Designing a minibinder for a Virgibacillus sigma factor

The target was a sigma-70 family RNA polymerase sigma factor from Virgibacillus. Its largely helical site mixed aromatic and aliphatic side chains with charged ones, so a binder had to cover greasy surface without leaving nearby charges buried and unpaired. All structures and binding effects described here were computed, not measured.

Target sequence: MVKSSKEIIHKQNLKKLESHLKNYKIYKSAIRNLQKQLEFLVPELIVKYKNSCFNKNFRLSLEQETTLDNISKEKAIKLCEYLFYYRVIVNSIDEAIEELNEIDYNFVVCRYIENYSIIQTSLELGYSEKYIFNIRKQVLNKLLISLNGLLFLE

Starting binder, 92 residues: NIKEELIDFFLSLSVEDLQLLAIILELFASKVPDDKKPIIEEMQDIVIEIAKAKEDGGDGEGSIEELAERLVKAFFKLFKKMKKEEEEEEKQ

The two are predicted to dock like this:
Amino acid sequence: MVKSSKEIIHKQNLKKLESHLKNYKIYKSAIRNLQKQLEFLVPELIVKYKNSCFNKNFRLSLEQETTLDNISKEKAIKLCEYLFYYRVIVNSIDEAIEELNEIDYNFVVCRYIENYSIIQTSLELGYSEKYIFNIRKQVLNKLLISLNGLLFLE
Amino acid sequence: NIKEELIDFFLSLSVEDLQLLAIILELFASKVPDDKKPIIEEMQDIVIEIAKAKEDGGDGEGSIEELAERLVKAFFKLFKKMKKEEEEEEKQ
């Protein structure tokens, strides 16, 4: 039987989803590092935006011209793009797993966020390995729906 | 469809994500020709309005959706302008 394009795309999407879940803590570390780099490179812009969504004069601050040279502007844009990419992934995962029931949530955290093996996850949660595999299948299908938008970010 | 997916994407962004997007748009506006700056500045204004509306507790949820639709329209306006210039360069 020839595999349909739907089955190939589904398998690829599962692989991407699992990769994002397994890299969650690495993404959080990257966010902290990128934010420090941005604060060093463009301190005025970072302070401006962190404070200014809460300040009625925010628009006047946006009209100020940056004094950065073109090379620094390109570096800042690239850092912001990476930071935005990782933050969107992390926040999307946080939001999606919060909607899971307690069993599914604890499985995702243990298996993917904390990177426990199936055996370690089974022991930590007190479930059989067979039950863990059932949870995994059901949870990933749920997350494919709720995290569909992440699968288009590359 | 792509328009609806982009609207949903912008609606899903946190206040902090919208702040980052505003920074990106400001830096990008400083690098583009003057004829594209007004569109990018319009996008910045909309992003900031969405962020403010989300910070205020979502009382204007329908307003946030309208703002996201306007943001998507501005995005495609910019995209069409950039594509038109690309086509003109290829023919010369």

A script made replacements in the binder, and each design was compared with the parent, meaning the best design up to that point.

1. With E16W and E26S, computed binding went down. In the parent, E16 formed a salt bridge with target R87, while E26 paired with target K48 and hydrogen-bonded to target Y49. Neither new side chain could form a salt bridge, a plausible cost, though the variant could not be placed reliably on the target.

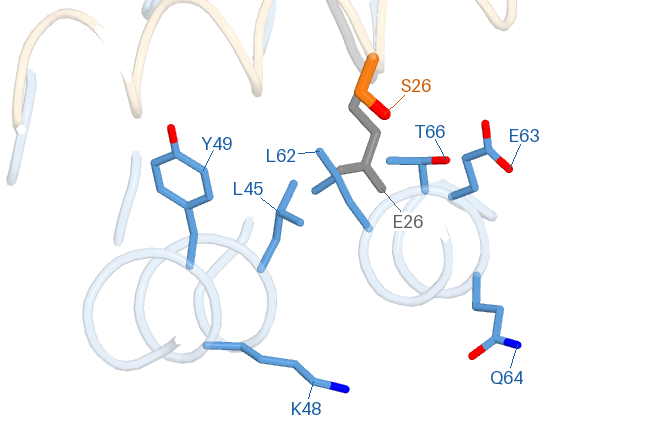
E26S near target K48 and Y49, with the old side chain gray, the new one orange and target residues blue. In every panel, a dashed line is a polar contact in that particular model; the text counts only contacts that most of the models share.

2. D17Y, E26V and K52R were predicted to bind far worse, and the binding geometry was uncertain. D17 had made a salt bridge with target R87 and a hydrogen bond to target N91, while K52 only grazed target C53. Removing the carboxylates at 17 and 26 was a likelier cause than exchanging one positive residue for another.

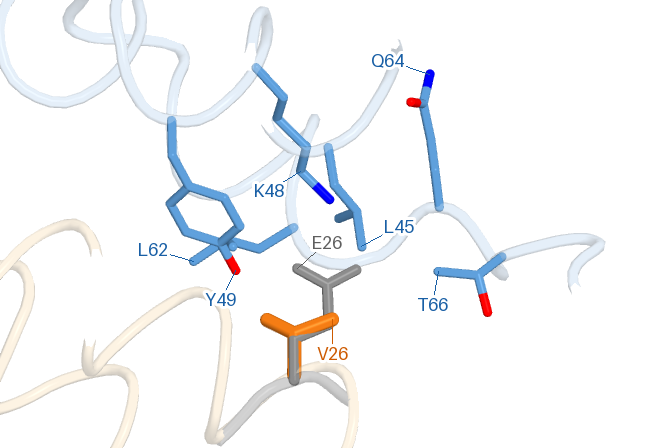
E26V, overlaid on the parent's pose, near target K48 and Y49.

3. Predicted affinity decreased sharply with D17P, L27M and E55R. L27 had nestled against target L45, A76 and I77, and E55 against target F54. Proline removed the charge at 17 and may have distorted helix 2. With no dependable model of the complex, the milder change to methionine could not be judged separately.

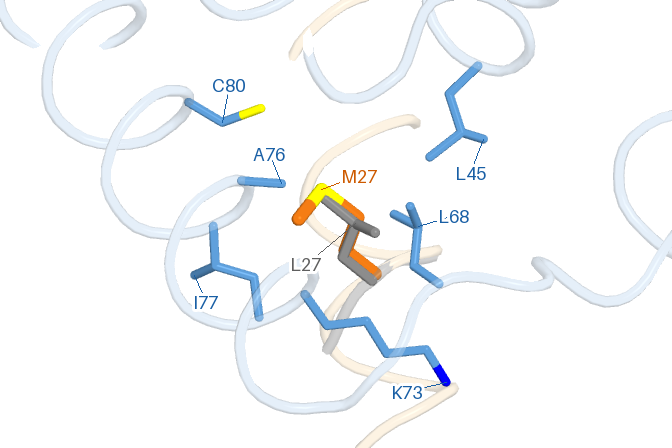
L27M, overlaid on the parent's pose, near target L45, A76 and I77.

4. D17Q and L27R made the modelled interaction much weaker, again leaving the placement unresolved. Glutamine could hydrogen-bond but could not replace the charge pairing with target R87, and arginine brought a charge to a position with nonpolar partners. Either might have been responsible.

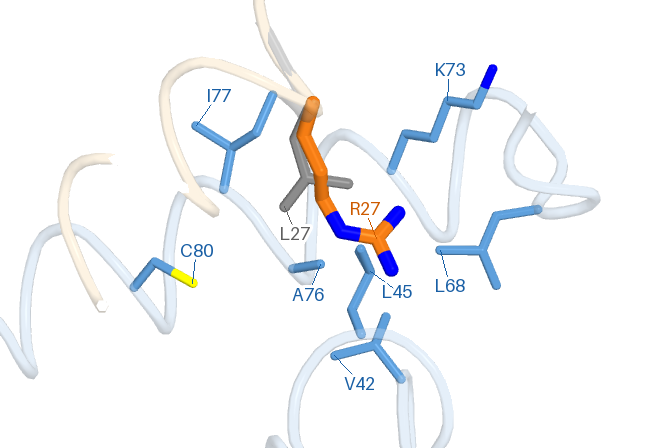
L27R, overlaid on the parent's pose, near target L45, A76 and I77.

5. With E5R and Q19A, computed binding went up greatly. In helix 1, E5 had lacked a steady partner, whereas R5 lay against target F152. In helix 2, Q19 had touched target C53, and the smaller alanine met target F54. Arginine suits aromatic faces, and alanine favors helices and may have allowed a closer fit, but their contributions were not separated. This design became the parent.

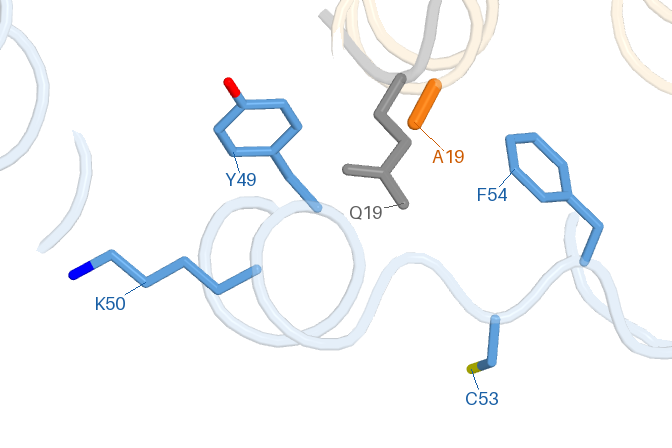
Q19A near target Y49, C53 and F54.

6. V15P and S30G were predicted to be harmful. Proline kept valine's contact with target F54, while glycine lost serine's light touch on target K73. The binder shifted, gaining some contacts but losing close packing between D17 and target R87, L20 and target Y49, and A22 and target F58. Both new residues can destabilize helices, so helix 2 may have suffered.

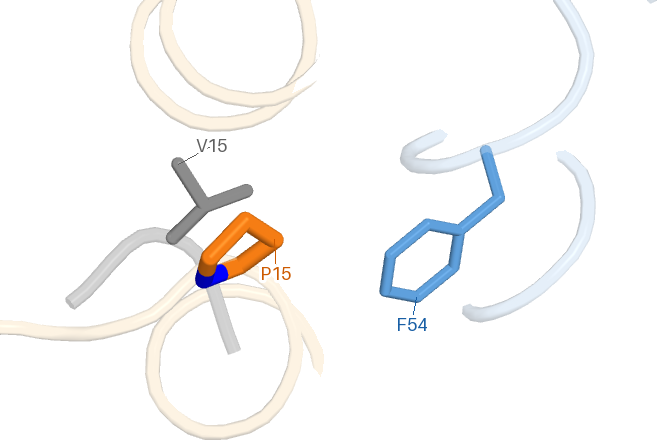
V15P beside target F54.

7. The modelled interaction got weaker with K52D, D56S and G58D. K52 had rested on target F54, which aspartate no longer did, and positions 56 and 58 had no steady target contact before or after. Elsewhere, I23 reached target L62, but L27 lost target L45 and E41 lost a backbone hydrogen bond with target R59. These changes did not single out a cause.

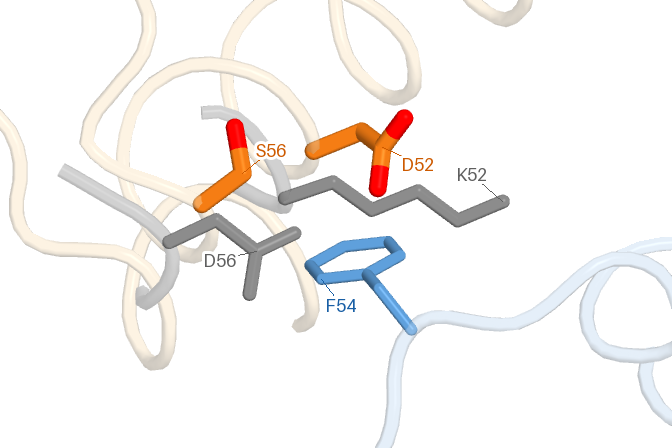
K52D and D56S, shown with target F54.

8. Predicted affinity increased with F28Y, K52D and S63V. F28 had only brushed target I77, whereas tyrosine settled against target I77 and E81 and hydrogen-bonded to E81. F9 also gained contact with target L153, and D17 with target F84. Position 63 stayed off the interface. K52D again gave up target F54, and the same L27 and E41 contacts vanished as in design 7, so those losses were compatible with an overall gain. The tyrosine hydroxyl was the likeliest benefit, and all three replacements passed into the new parent.

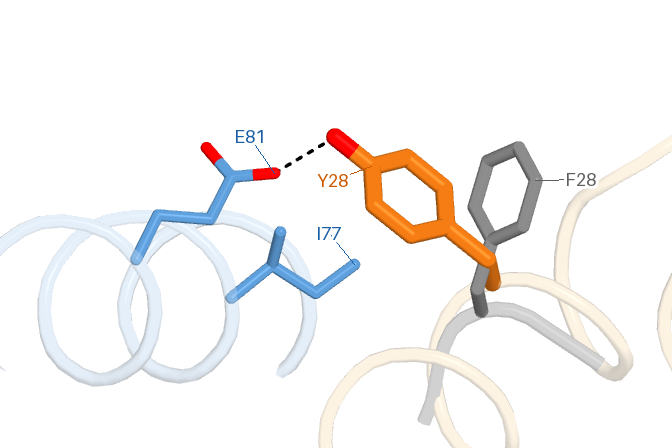
F28Y beside target I77 and E81.

9. I24F, E26R and A29S were predicted to bind worse. Phenylalanine kept isoleucine's contacts with target C80 and E81 but lost target F84. E26, by then only skimming target L62, gave way to an arginine that hydrogen-bonded to that residue's backbone and formed a salt bridge with target E65. Position 29 had no steady partner in either form. The binder moved and made new contacts along helix 1, but F9 and L13 also left target F84, suggesting that the new polar bonds could not repay uncovering this ring.

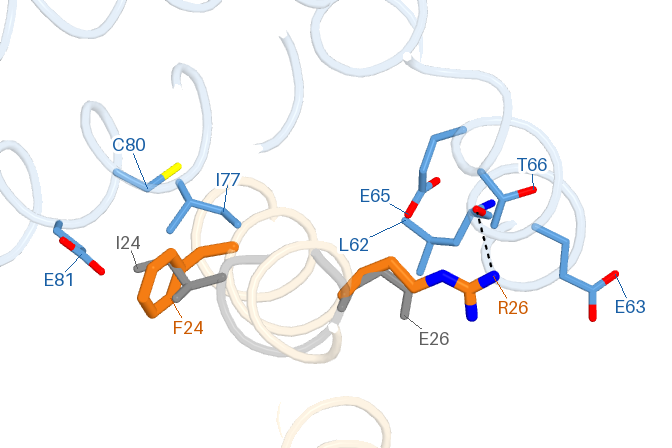
E26R and I24F near target L62, E65, C80 and E81.

10. Computed binding fell with L6V and Q44N. The shorter valine lost leucine's faint contact with target L153, and neither residue at 44 engaged the target steadily. So small a change in contacts did not explain the result well.

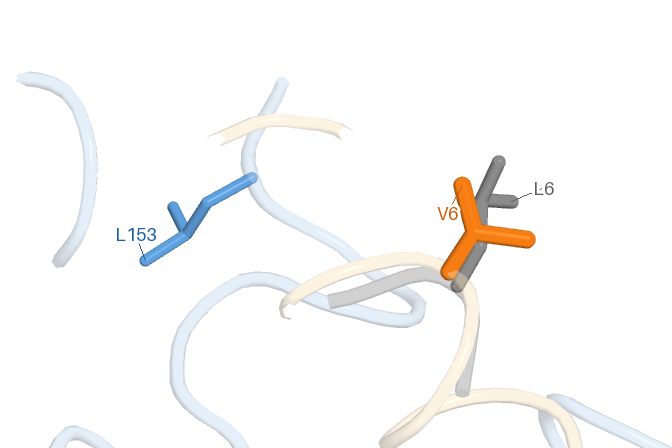
L6V near target L153.

11. F9W and L27D were predicted to be very harmful, and no trustworthy arrangement of the complex emerged. F9 had fitted against target F84, V88 and L153, where tryptophan may have been too bulky. Aspartate put a charge where L27 had covered target A76 and I77, probably a costly place to shed water.

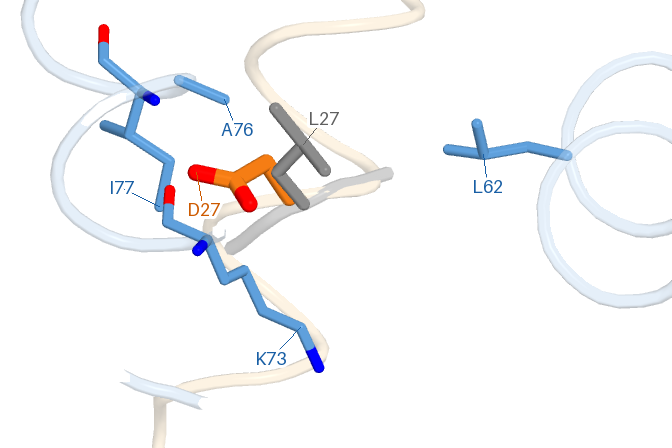
L27D, overlaid on the parent's pose, near target K73, A76 and I77.

12. Y28F and E41N decreased predicted affinity substantially. Without the hydroxyl, residue 28 lost target E81 and only grazed target I77, and S30 lost its hydrogen bond to target K73. Unlike E41 in the parent, N41 contacted target R59, forming a backbone hydrogen bond, and D45 gained a salt bridge to the same arginine. The drop despite those gains supported a role for tyrosine, although the two replacements were made together.

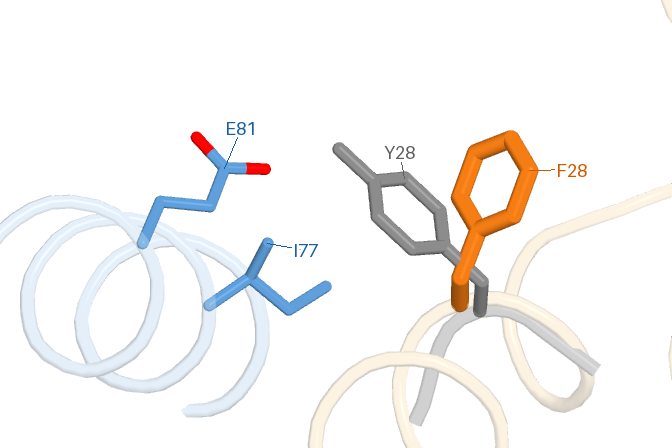
Y28F beside target I77 and E81.

13. K31L and E55Q left computed binding about the same. Leucine gave up lysine's salt bridge with target E74 but still lay against target K73 and E74, and also reached target N70. Q55 hydrogen-bonded to the backbone of target S52, where E55 had made no steady contact, and D45 paired with target R59. Gains and losses may have cancelled, and the parent was kept.

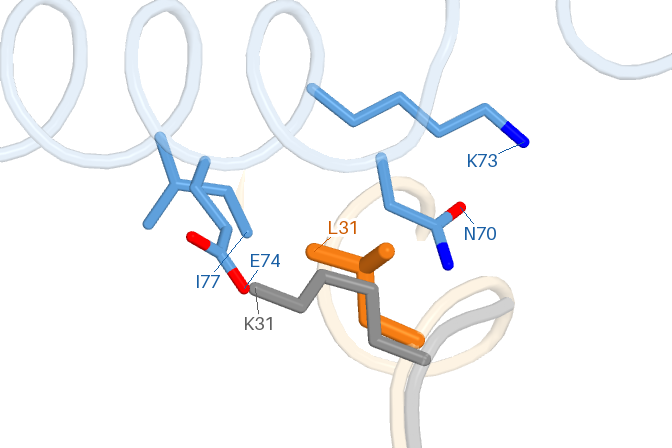
K31L near target N70, K73 and E74.

14. S12G, E41N and Q44M were predicted to be harmless but brought no gain. Glycine lost a slight contact with target E95, methionine reached target L62 where glutamine had had no partner, and D45 again paired with target R59. This time N41 made no steady contact. Its being tolerated here pointed further toward Y28F as the liability in design 12.

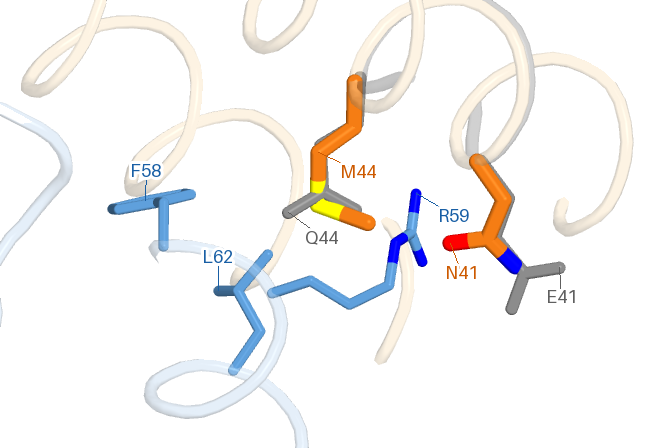
Q44M and E41N near target F58, R59 and L62.

15. The modelled interaction was essentially unchanged by I48Q and E89K. Glutamine preserved isoleucine's contact with target F58, added target R59, and hydrogen-bonded to the backbone of target K56 and F58. Position 89 stayed off the interface. V15, E16 and L18 also gained target contacts, yet the additions brought no predicted advantage, and the parent remained.

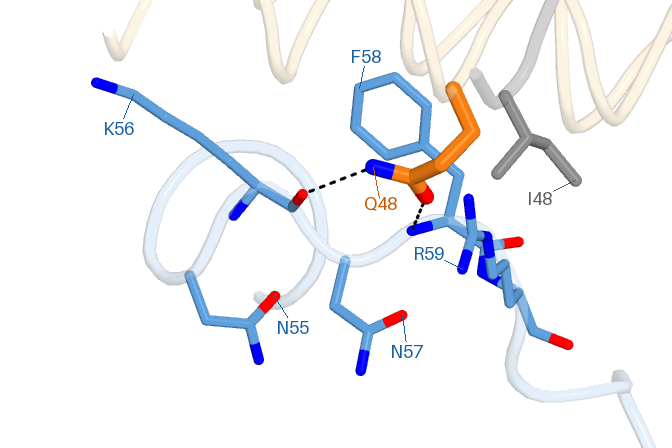
I48Q near target K56, F58 and R59.

Design 8 was the best overall. It carried E5R, Q19A, F28Y, K52D and S63V, had a confidently modelled interface, and was predicted to bind far better than the starting binder.

Final sequence: NIKERLIDFFLSLSVEDLALLAIILELYASKVPDDKKPIIEEMQDIVIEIADAKEDGGDGEGVIEELAERLVKAFFKLFKKMKKEEEEEEKQ

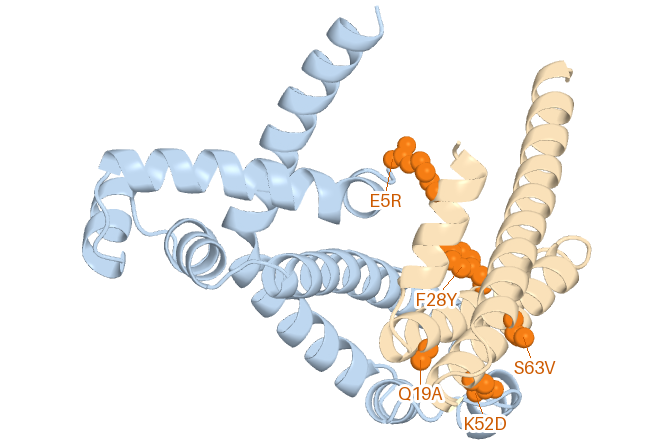
The final complex, with the target pale blue, the binder pale orange and side chains that differ from the start as orange spheres.

The predictions favored a nonpolar face built mainly on helix 2. Binder F9, L13, L20 and I24 surrounded target F84, A19 and I23 met target Y49, and L27 covered target A76 and I77. Around this core, they favored aspartate at 17 for target R87 and N91, and tyrosine at 28 for target I77 and E81. Arginine at 5 and alanine at 19 were favored as a pair, although the contact between R5 and target F152 was not evident in the final model. Binder S30 hydrogen-bonded to target K73, while positions 31 and 48 appeared to accept either polar or nonpolar side chains.

Because replacements came in groups, the cautions were inferences. The predictions argued against removing the carboxylate at 17 or the hydroxyl at 28, placing a charge at 27, enlarging the side chains at 9 or 24, and putting proline or glycine in helix 2. Designs that replaced E26 also all fared worse, and extra contacts at the rim did not by themselves raise predicted affinity.